Reviewing mutations in a minibinder against an Arenibacter response regulator receiver domain

The target, a response regulator receiver domain-containing protein from Arenibacter: MNFSIIDDDELYVFLIKKTLTKVAPIQFTNVFGNGLDAYNFIKENRENQDLLPDVLLLDLNMPIMDGWEFLEAYTKLKPTICKPIAIYICSSSISPDDVIAAENHIEVTDYIVKPLSKEKINQLLKTFNLSTPPKNSSL

The starting design, a 74-residue minibinder: MSEEEEERRKEEIFDIVMRLMNRLRADDPKYEPAYYEIKAYYEDLDEKDFEELLRIVVRSLRKFGIKVDIAELQ

The two are predicted to dock like this:
Amino acid sequence: MNFSIIDDDELYVFLIKKTLTKVAPIQFTNVFGNGLDAYNFIKENRENQDLLPDVLLLDLNMPIMDGWEFLEAYTKLKPTICKPIAIYICSSSISPDDVIAAENHIEVTDYIVKPLSKEKINQLLKTFNLSTPPKNSSL
Amino acid sequence: MSEEEEERRKEEIFDIVMRLMNRLRADDPKYEPAYYEIKAYYEDLDEKDFEELLRIVVRSLRKFGIKVDIAELQ
Repeated sequence: MNFSIIDDDELYVFLIKKTLTKVAPIQFTNVFGNGLDAYNFIKENRENQDLLPDVLLLDLNMPIMDGWEFLEAYTKLKPTICKPIAIYICSSSISPDDVIAAENHIEVTDYIVKPLSKEKINQLLKTFNLSTPPKNSSL
Repeated sequence: MSEEEEERRKEEIFDIVMRLMNRLRADDPKYEPAYYEIKAYYEDLDEKDFEELLRIVVRSLRKFGIKVDIAELQ
């Protein structure tokens, strides 16, 4: 399963990548520091399933093109994209306006308040049938 | 390098990271959760992970104009 991150905060990117790679067989292929670079990458590769992410972790507060501006552009691009991309907003904002806007956005799968805890990561991975081995081995 | 030497170096780098993270979260409280997450991940991260984390934290402090004191890196 291929993950990409759109977030300009190197610290949170490091923490998220380390946490995710420890709990599941996940590949991080791309990290974008702004929405425009991510948008251009998806547009250029919209027909290449192997280069596109399966899951996109999207920050809201970024330079150049923020997370809401990215979502607006992405929504127009989506009909041309060859596979579904699950978009999770991952933000430090606890603003009810941001949460409500995310809940009402057709392209947003869920809103996650930073940091992305191990518990929240495990919940996300269960949605994609990716999980850590259980403590008690089972076949 | 022995396991004892690697663990000791890991502890030294970790201590520096935590001191600098304290500076970062004191200046911007949005880093409070990251401070505690790094502290909790001590056993999950190796020496090279803490070396990379140190570089990232130093860059983050400099982006906010926060001086990095050489004594804090020792």

The site centred on a helical stretch of the target, with nonpolar Leu11, Tyr12, Phe14 and Leu15 flanked by Glu10, Lys18, Thr19 and Lys22. The target's loop residues Asp9 and Pro115 to Ser117 lay nearby, as did Lys118. The binder met this surface mainly through its second and third helices. All structures and binding effects described here were computed, not measured. Each candidate was compared with the reference, the best design up to that point.

The first candidate was Leu53Tyr, in the binder's third helix, where leucine rested against the target's Phe14. Introducing it was predicted to lower binding sharply. No reliable bound arrangement emerged, so its contacts could not be read. A bulkier ring with a polar tip may not have fitted the space leucine filled.

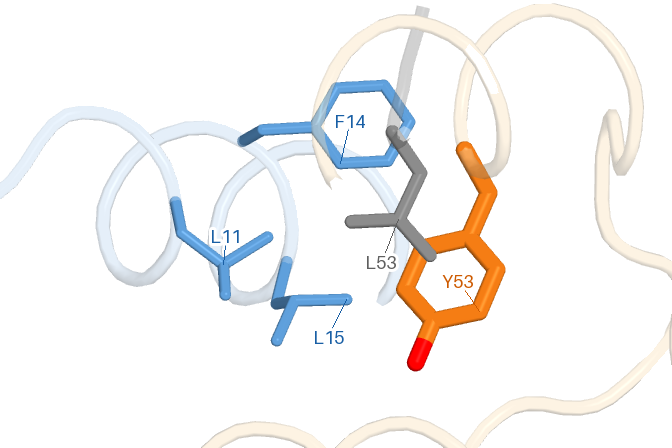
Leu53Tyr beside the target's Leu11, Phe14 and Leu15, with the old side chain in gray, the new one in orange and target residues in blue. The close-ups each come from a single predicted structure, whose polar contacts are dashed; the text follows the consensus of the predictions, so the two can differ.

Pro33Gly changed a residue early in the second helix that lay against the target's Pro115. This variant was predicted to bind better and became the reference. Glycine only grazed the target's Tyr12 and Pro115, but its neighbours gained: the binder's Lys30 formed a salt bridge with the target's Asp9, Tyr31 settled against that same aspartate, and Ala34 made a backbone hydrogen bond to Tyr12. The binder's Asp49 lost some close contact with the target's Lys18. Removing the rigid ring probably let this end of the helix seat more closely.

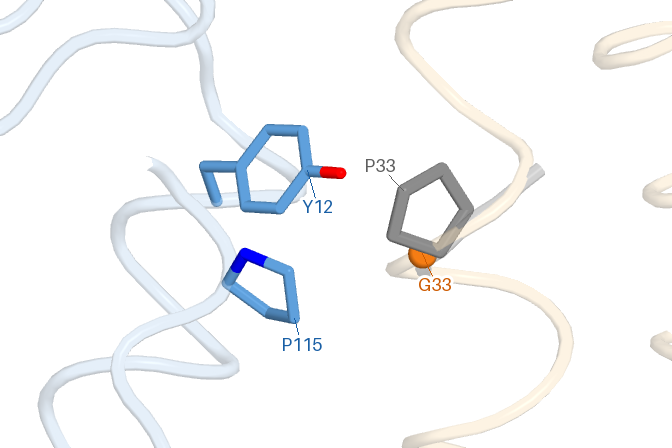
Pro33Gly with the target's Tyr12 and Pro115.

Leu53Lys put a charged side chain in place of the leucine touching the target's Phe14. Against the new reference, its predicted binding was far weaker, and the complex could not be modelled with confidence. Burying a charge is costly, which may explain the loss.

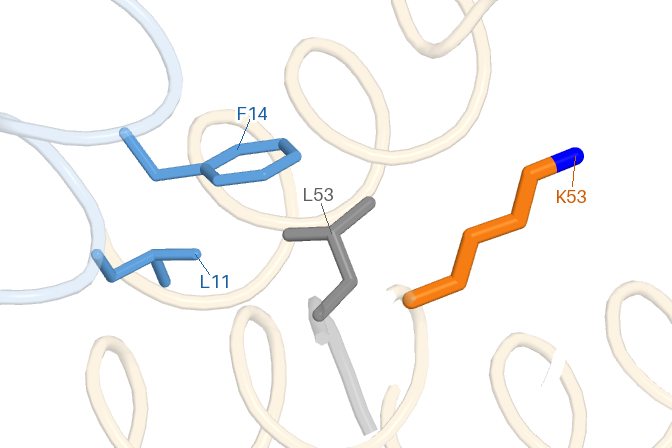
Leu53Lys, laid onto the earlier design's pose, with the target's Leu11 and Phe14.

Tyr41Leu replaced a second-helix ring that leaned on the target's Thr19 and Lys22. The computed verdict was stabilizing for binding, and the mutation joined Pro33Gly in the reference. Leucine made only light contact with the target's Leu15, Lys18, Thr19 and Lys118, while the binder's Glu37, one turn away, gained contact with the target's Pro115 and Ser117. The benefit may have come from clearing away a ring that hindered the helix's approach.

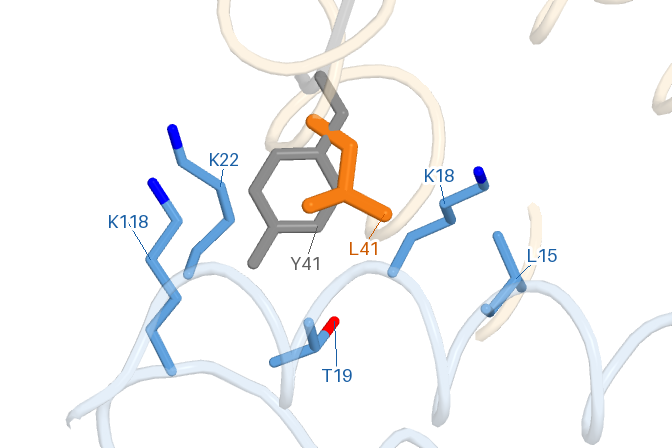
Tyr41Leu among the target's Leu15, Lys18, Thr19, Lys22 and Lys118.

Ser60Thr added a methyl group to a third-helix residue that just brushed the target's Leu11. The model expected binding to hold, and serine stayed. Threonine made the same faint contact, so the extra carbon apparently found little to cover.

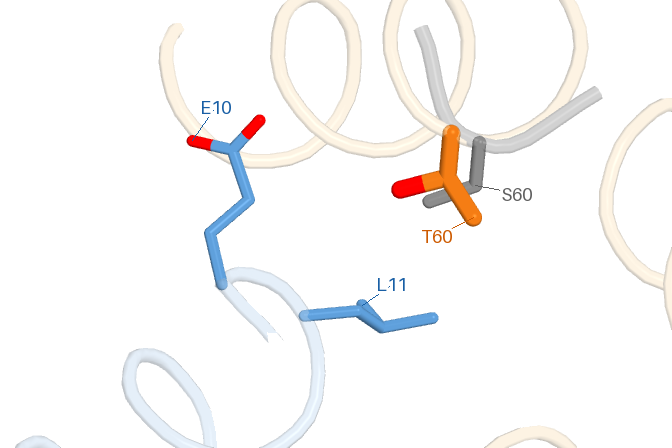
Ser60Thr near the target's Glu10 and Leu11.

Ala34Pro altered a second-helix residue that nestled against the target's Leu11 and Tyr12 and hydrogen-bonded to Tyr12 through its backbone. Predicted binding deteriorated greatly. Proline still touched both residues and also reached the target's Leu15, but the backbone bond was gone. The binder's Lys30 lost its bonds to the target's Asp9 and Tyr12, and Tyr31 came off the target's Leu11. Proline has no amide hydrogen and constrains the backbone, so it probably disrupted this whole cluster.

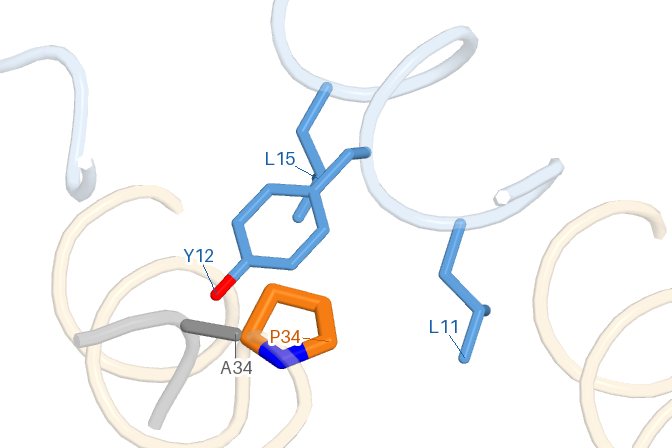
Ala34Pro with the target's Leu11, Tyr12 and Leu15.

Leu41Gln placed an amide where the binder's leucine skimmed the target's Leu15, Lys18, Thr19 and Lys118. Introducing it was expected to leave binding about intact, and it was not kept. Glutamine hydrogen-bonded to the target's Thr19 and Lys22, while the binder's Asp44 lost a salt bridge to the target's Lys118. The position seemed to accept a flexible polar side chain without rewarding its hydrogen bonds.

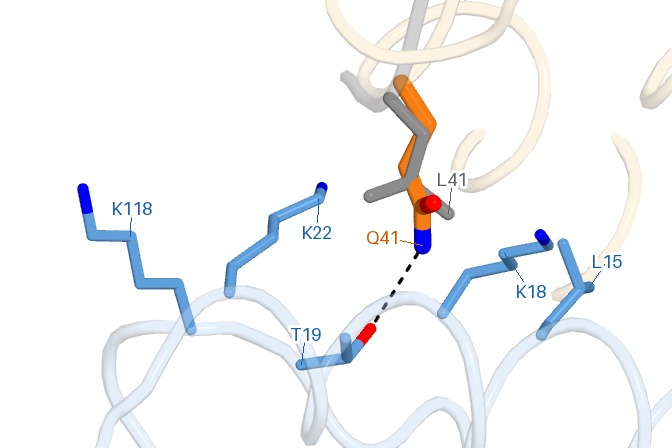
Leu41Gln with the target's Leu15, Lys18, Thr19, Lys22 and Lys118.

Ile38Leu moved the branch point of a second-helix side chain that sat against the target's Leu15. The variant was predicted to bind much worse. The binder shifted on the target, and leucine held no consistent contact. The links from the binder's Lys30 and Tyr31 to the target's Asp9 were reduced, and Ala34 lost its backbone bond to the target's Tyr12. Since the two side chains are isomers, shape was the likely cause, with isoleucine helping to set the helix in place.

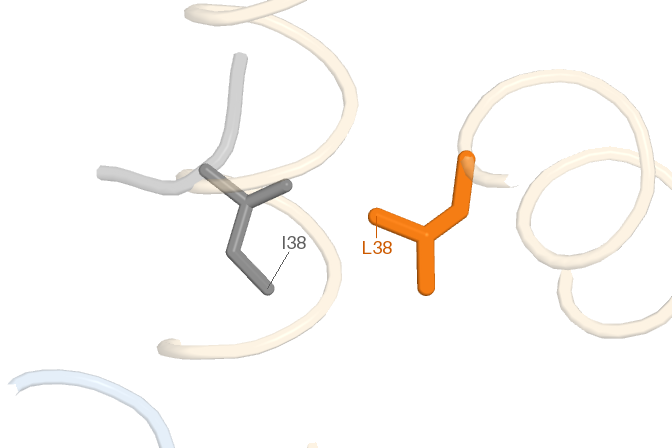
Ile38Leu, with the old binder laid onto the new pose and no target residue close enough to be drawn.

Leu41Val shortened the binder side chain lying loosely by the target's Leu15, Lys18, Thr19 and Lys118. It came out about level with the reference in predicted binding, and leucine remained. Valine had no lasting contact with the target. The binder's Glu37 lost its hydrogen bond to the target's Thr19, and Asp44 drew back from the target's Lys22. Direct contact from position 41 evidently counted for little.

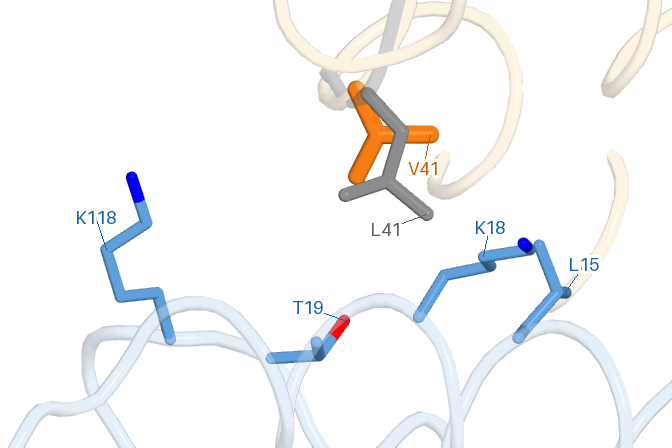
Leu41Val with the target's Leu15, Lys18, Thr19 and Lys118.

Glu37Tyr replaced a second-helix glutamate that touched the target's Leu15, Pro115 and Ser117 and hydrogen-bonded to Thr19. The change was computed to be destabilizing for binding. Tyrosine kept the Leu15 and Pro115 contacts and the hydrogen bond, and lay against Thr19 instead of Ser117. Salt bridges from the binder's Asp44 and Lys63 to the target's Lys118 and Glu10, respectively, disappeared. The stiff ring may have fitted less easily between the target's helix and loop.

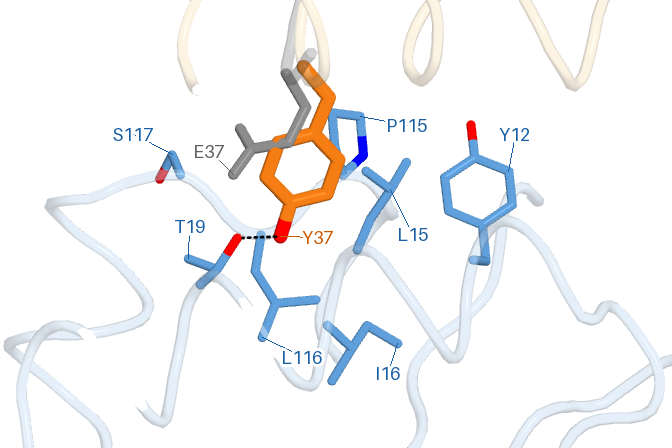
Glu37Tyr with nearby target residues, including Leu15, Thr19, Pro115 and Ser117.

Lys63His changed a third-helix lysine that formed a salt bridge with the target's Glu10. Here the model expected binding to stay much the same, and the reference stood. Histidine did not keep hold of the target, and the binder's Glu37 lost touch with the target's Ser117. The bridge was probably dispensable, perhaps because the binder's Arg59 also paired with Glu10.

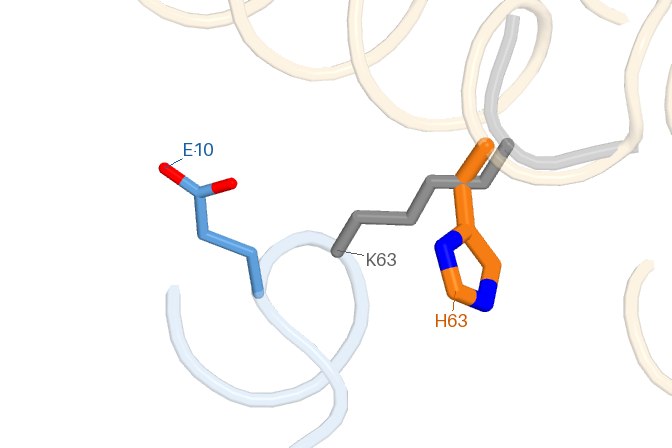
Lys63His and the target's Glu10.

Glu37Gln removed the charge from the binder residue contacting the target's Leu15, Thr19, Pro115 and Ser117. Predicted binding held steady, so the mutation was not carried forward. Glutamine kept the Leu15 and Pro115 contacts and the Thr19 hydrogen bond, and traded Ser117 for a hydrogen bond to the backbone of the target's Leu116. The binder's Lys63 again lost its salt bridge. Together with the tyrosine result, this suggested that a slim, flexible shape mattered more here than charge.

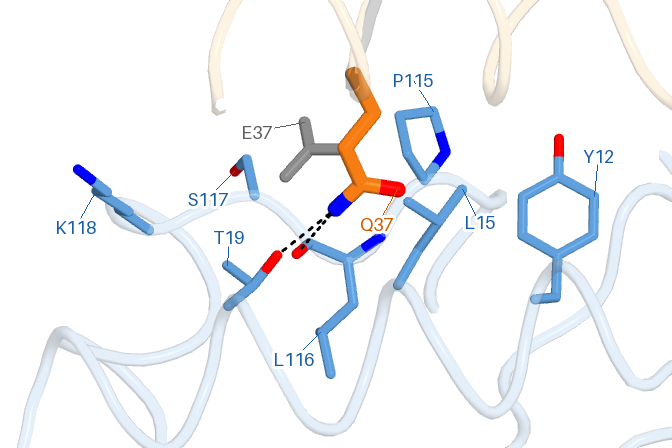
Glu37Gln with nearby target residues, including Leu15, Thr19, Pro115 and Leu116.

Leu41His exchanged the binder leucine that grazed the target's Leu15, Lys18, Thr19 and Lys118 for an imidazole ring. Introducing it was predicted to lower binding substantially. Histidine pressed against the target's Thr19 and hydrogen-bonded to it, contacts that did not explain the drop. Both tyrosine and histidine fared worse here than leucine, whereas glutamine and valine matched it, hinting that a flat, rigid ring was the problem.

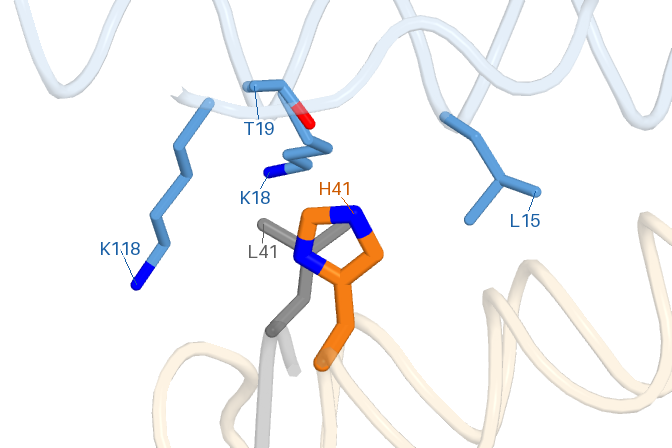
Leu41His with the target's Leu15, Lys18, Thr19 and Lys118.

Leu24Phe enlarged a first-helix residue at the fringe of the target's Leu11. This variant was expected to bind worse. Phenylalanine made fuller contact with Leu11, but the binder's Lys30 lost its salt bridge to the target's Asp9, and Glu37 left the target's Ser117. The added bulk may have nudged the second helix from its preferred seat.

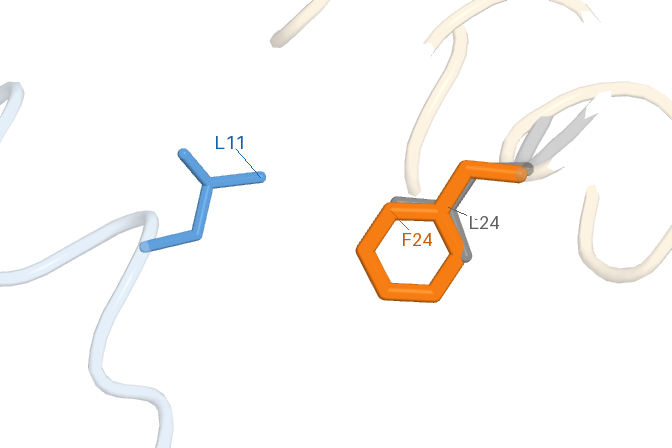
Leu24Phe and the target's Leu11.

Asp49Ile substituted a nonpolar side chain for the third-helix aspartate paired with the target's Lys18. It fell far below the reference in predicted binding. Isoleucine lay against the target's Phe14 and Lys18 but could not form the salt bridge, and the binder's Lys63 also parted from the target's Glu10. The new nonpolar contact probably could not repay leaving Lys18 without this partner.

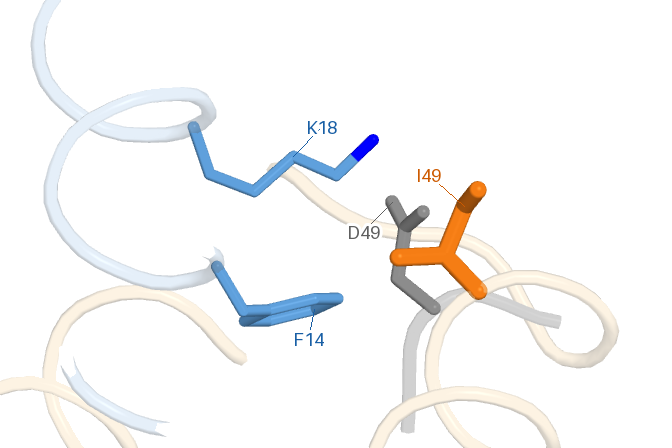
Asp49Ile with the target's Phe14 and Lys18.

Leu53His put a polar ring where the binder's leucine met the target's Phe14. The computed effect on binding was strongly destabilizing, and no dependable pose was found. Tyrosine, lysine and histidine all carry polar groups and differ from leucine in shape, so the position probably needed a well-fitting nonpolar side chain, whether for the interface or for the binder's own fold.

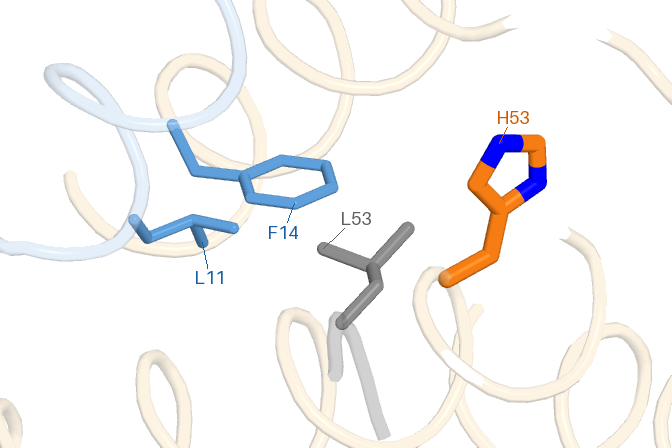
Leu53His, laid onto the earlier design's pose, with the target's Leu11 and Phe14.

The best design overall was Pro33Gly + Tyr41Leu, which had a confidently modelled interface and was predicted to bind far better than the starting design.

Its sequence: MSEEEEERRKEEIFDIVMRLMNRLRADDPKYEGAYYEIKALYEDLDEKDFEELLRIVVRSLRKFGIKVDIAELQ

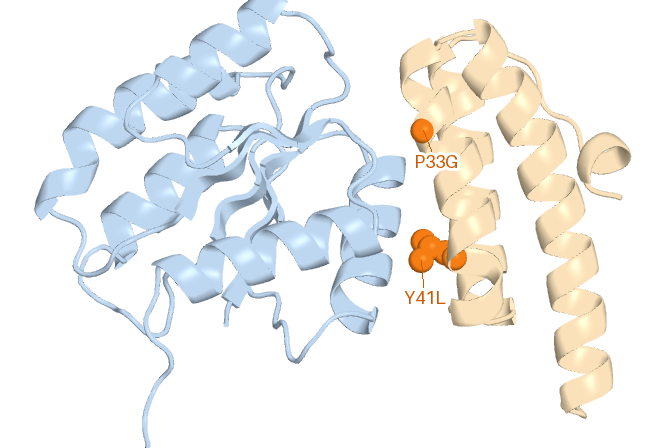
The final complex, with the target in pale blue, the binder in pale orange and the side chains that differ from the start as orange spheres.

The predictions favored a closely fitted nonpolar centre, with the binder's Ala34 against the target's Leu11 and Tyr12, Ile38 against Leu15, and Leu53 against Phe14. The binder's Met21, Tyr31 and Ile56 also covered the target's Leu11, though they were never varied. Around this centre, the predictions favored an acidic residue at binder position 49 for the target's Lys18, and glycine over proline at 33, which accompanied closer ties to the target's Asp9 and Tyr12. Binder position 37 suited glutamate or glutamine, and 41 suited leucine, valine or glutamine, while 60 and 63 each tolerated the one change tried. The changes to avoid, by these predictions, were proline at 34, leucine at 38, a nonpolar replacement at 49, polar or charged groups at 53, and aromatic rings at 24, 37 and 41, even where they added contact with the target.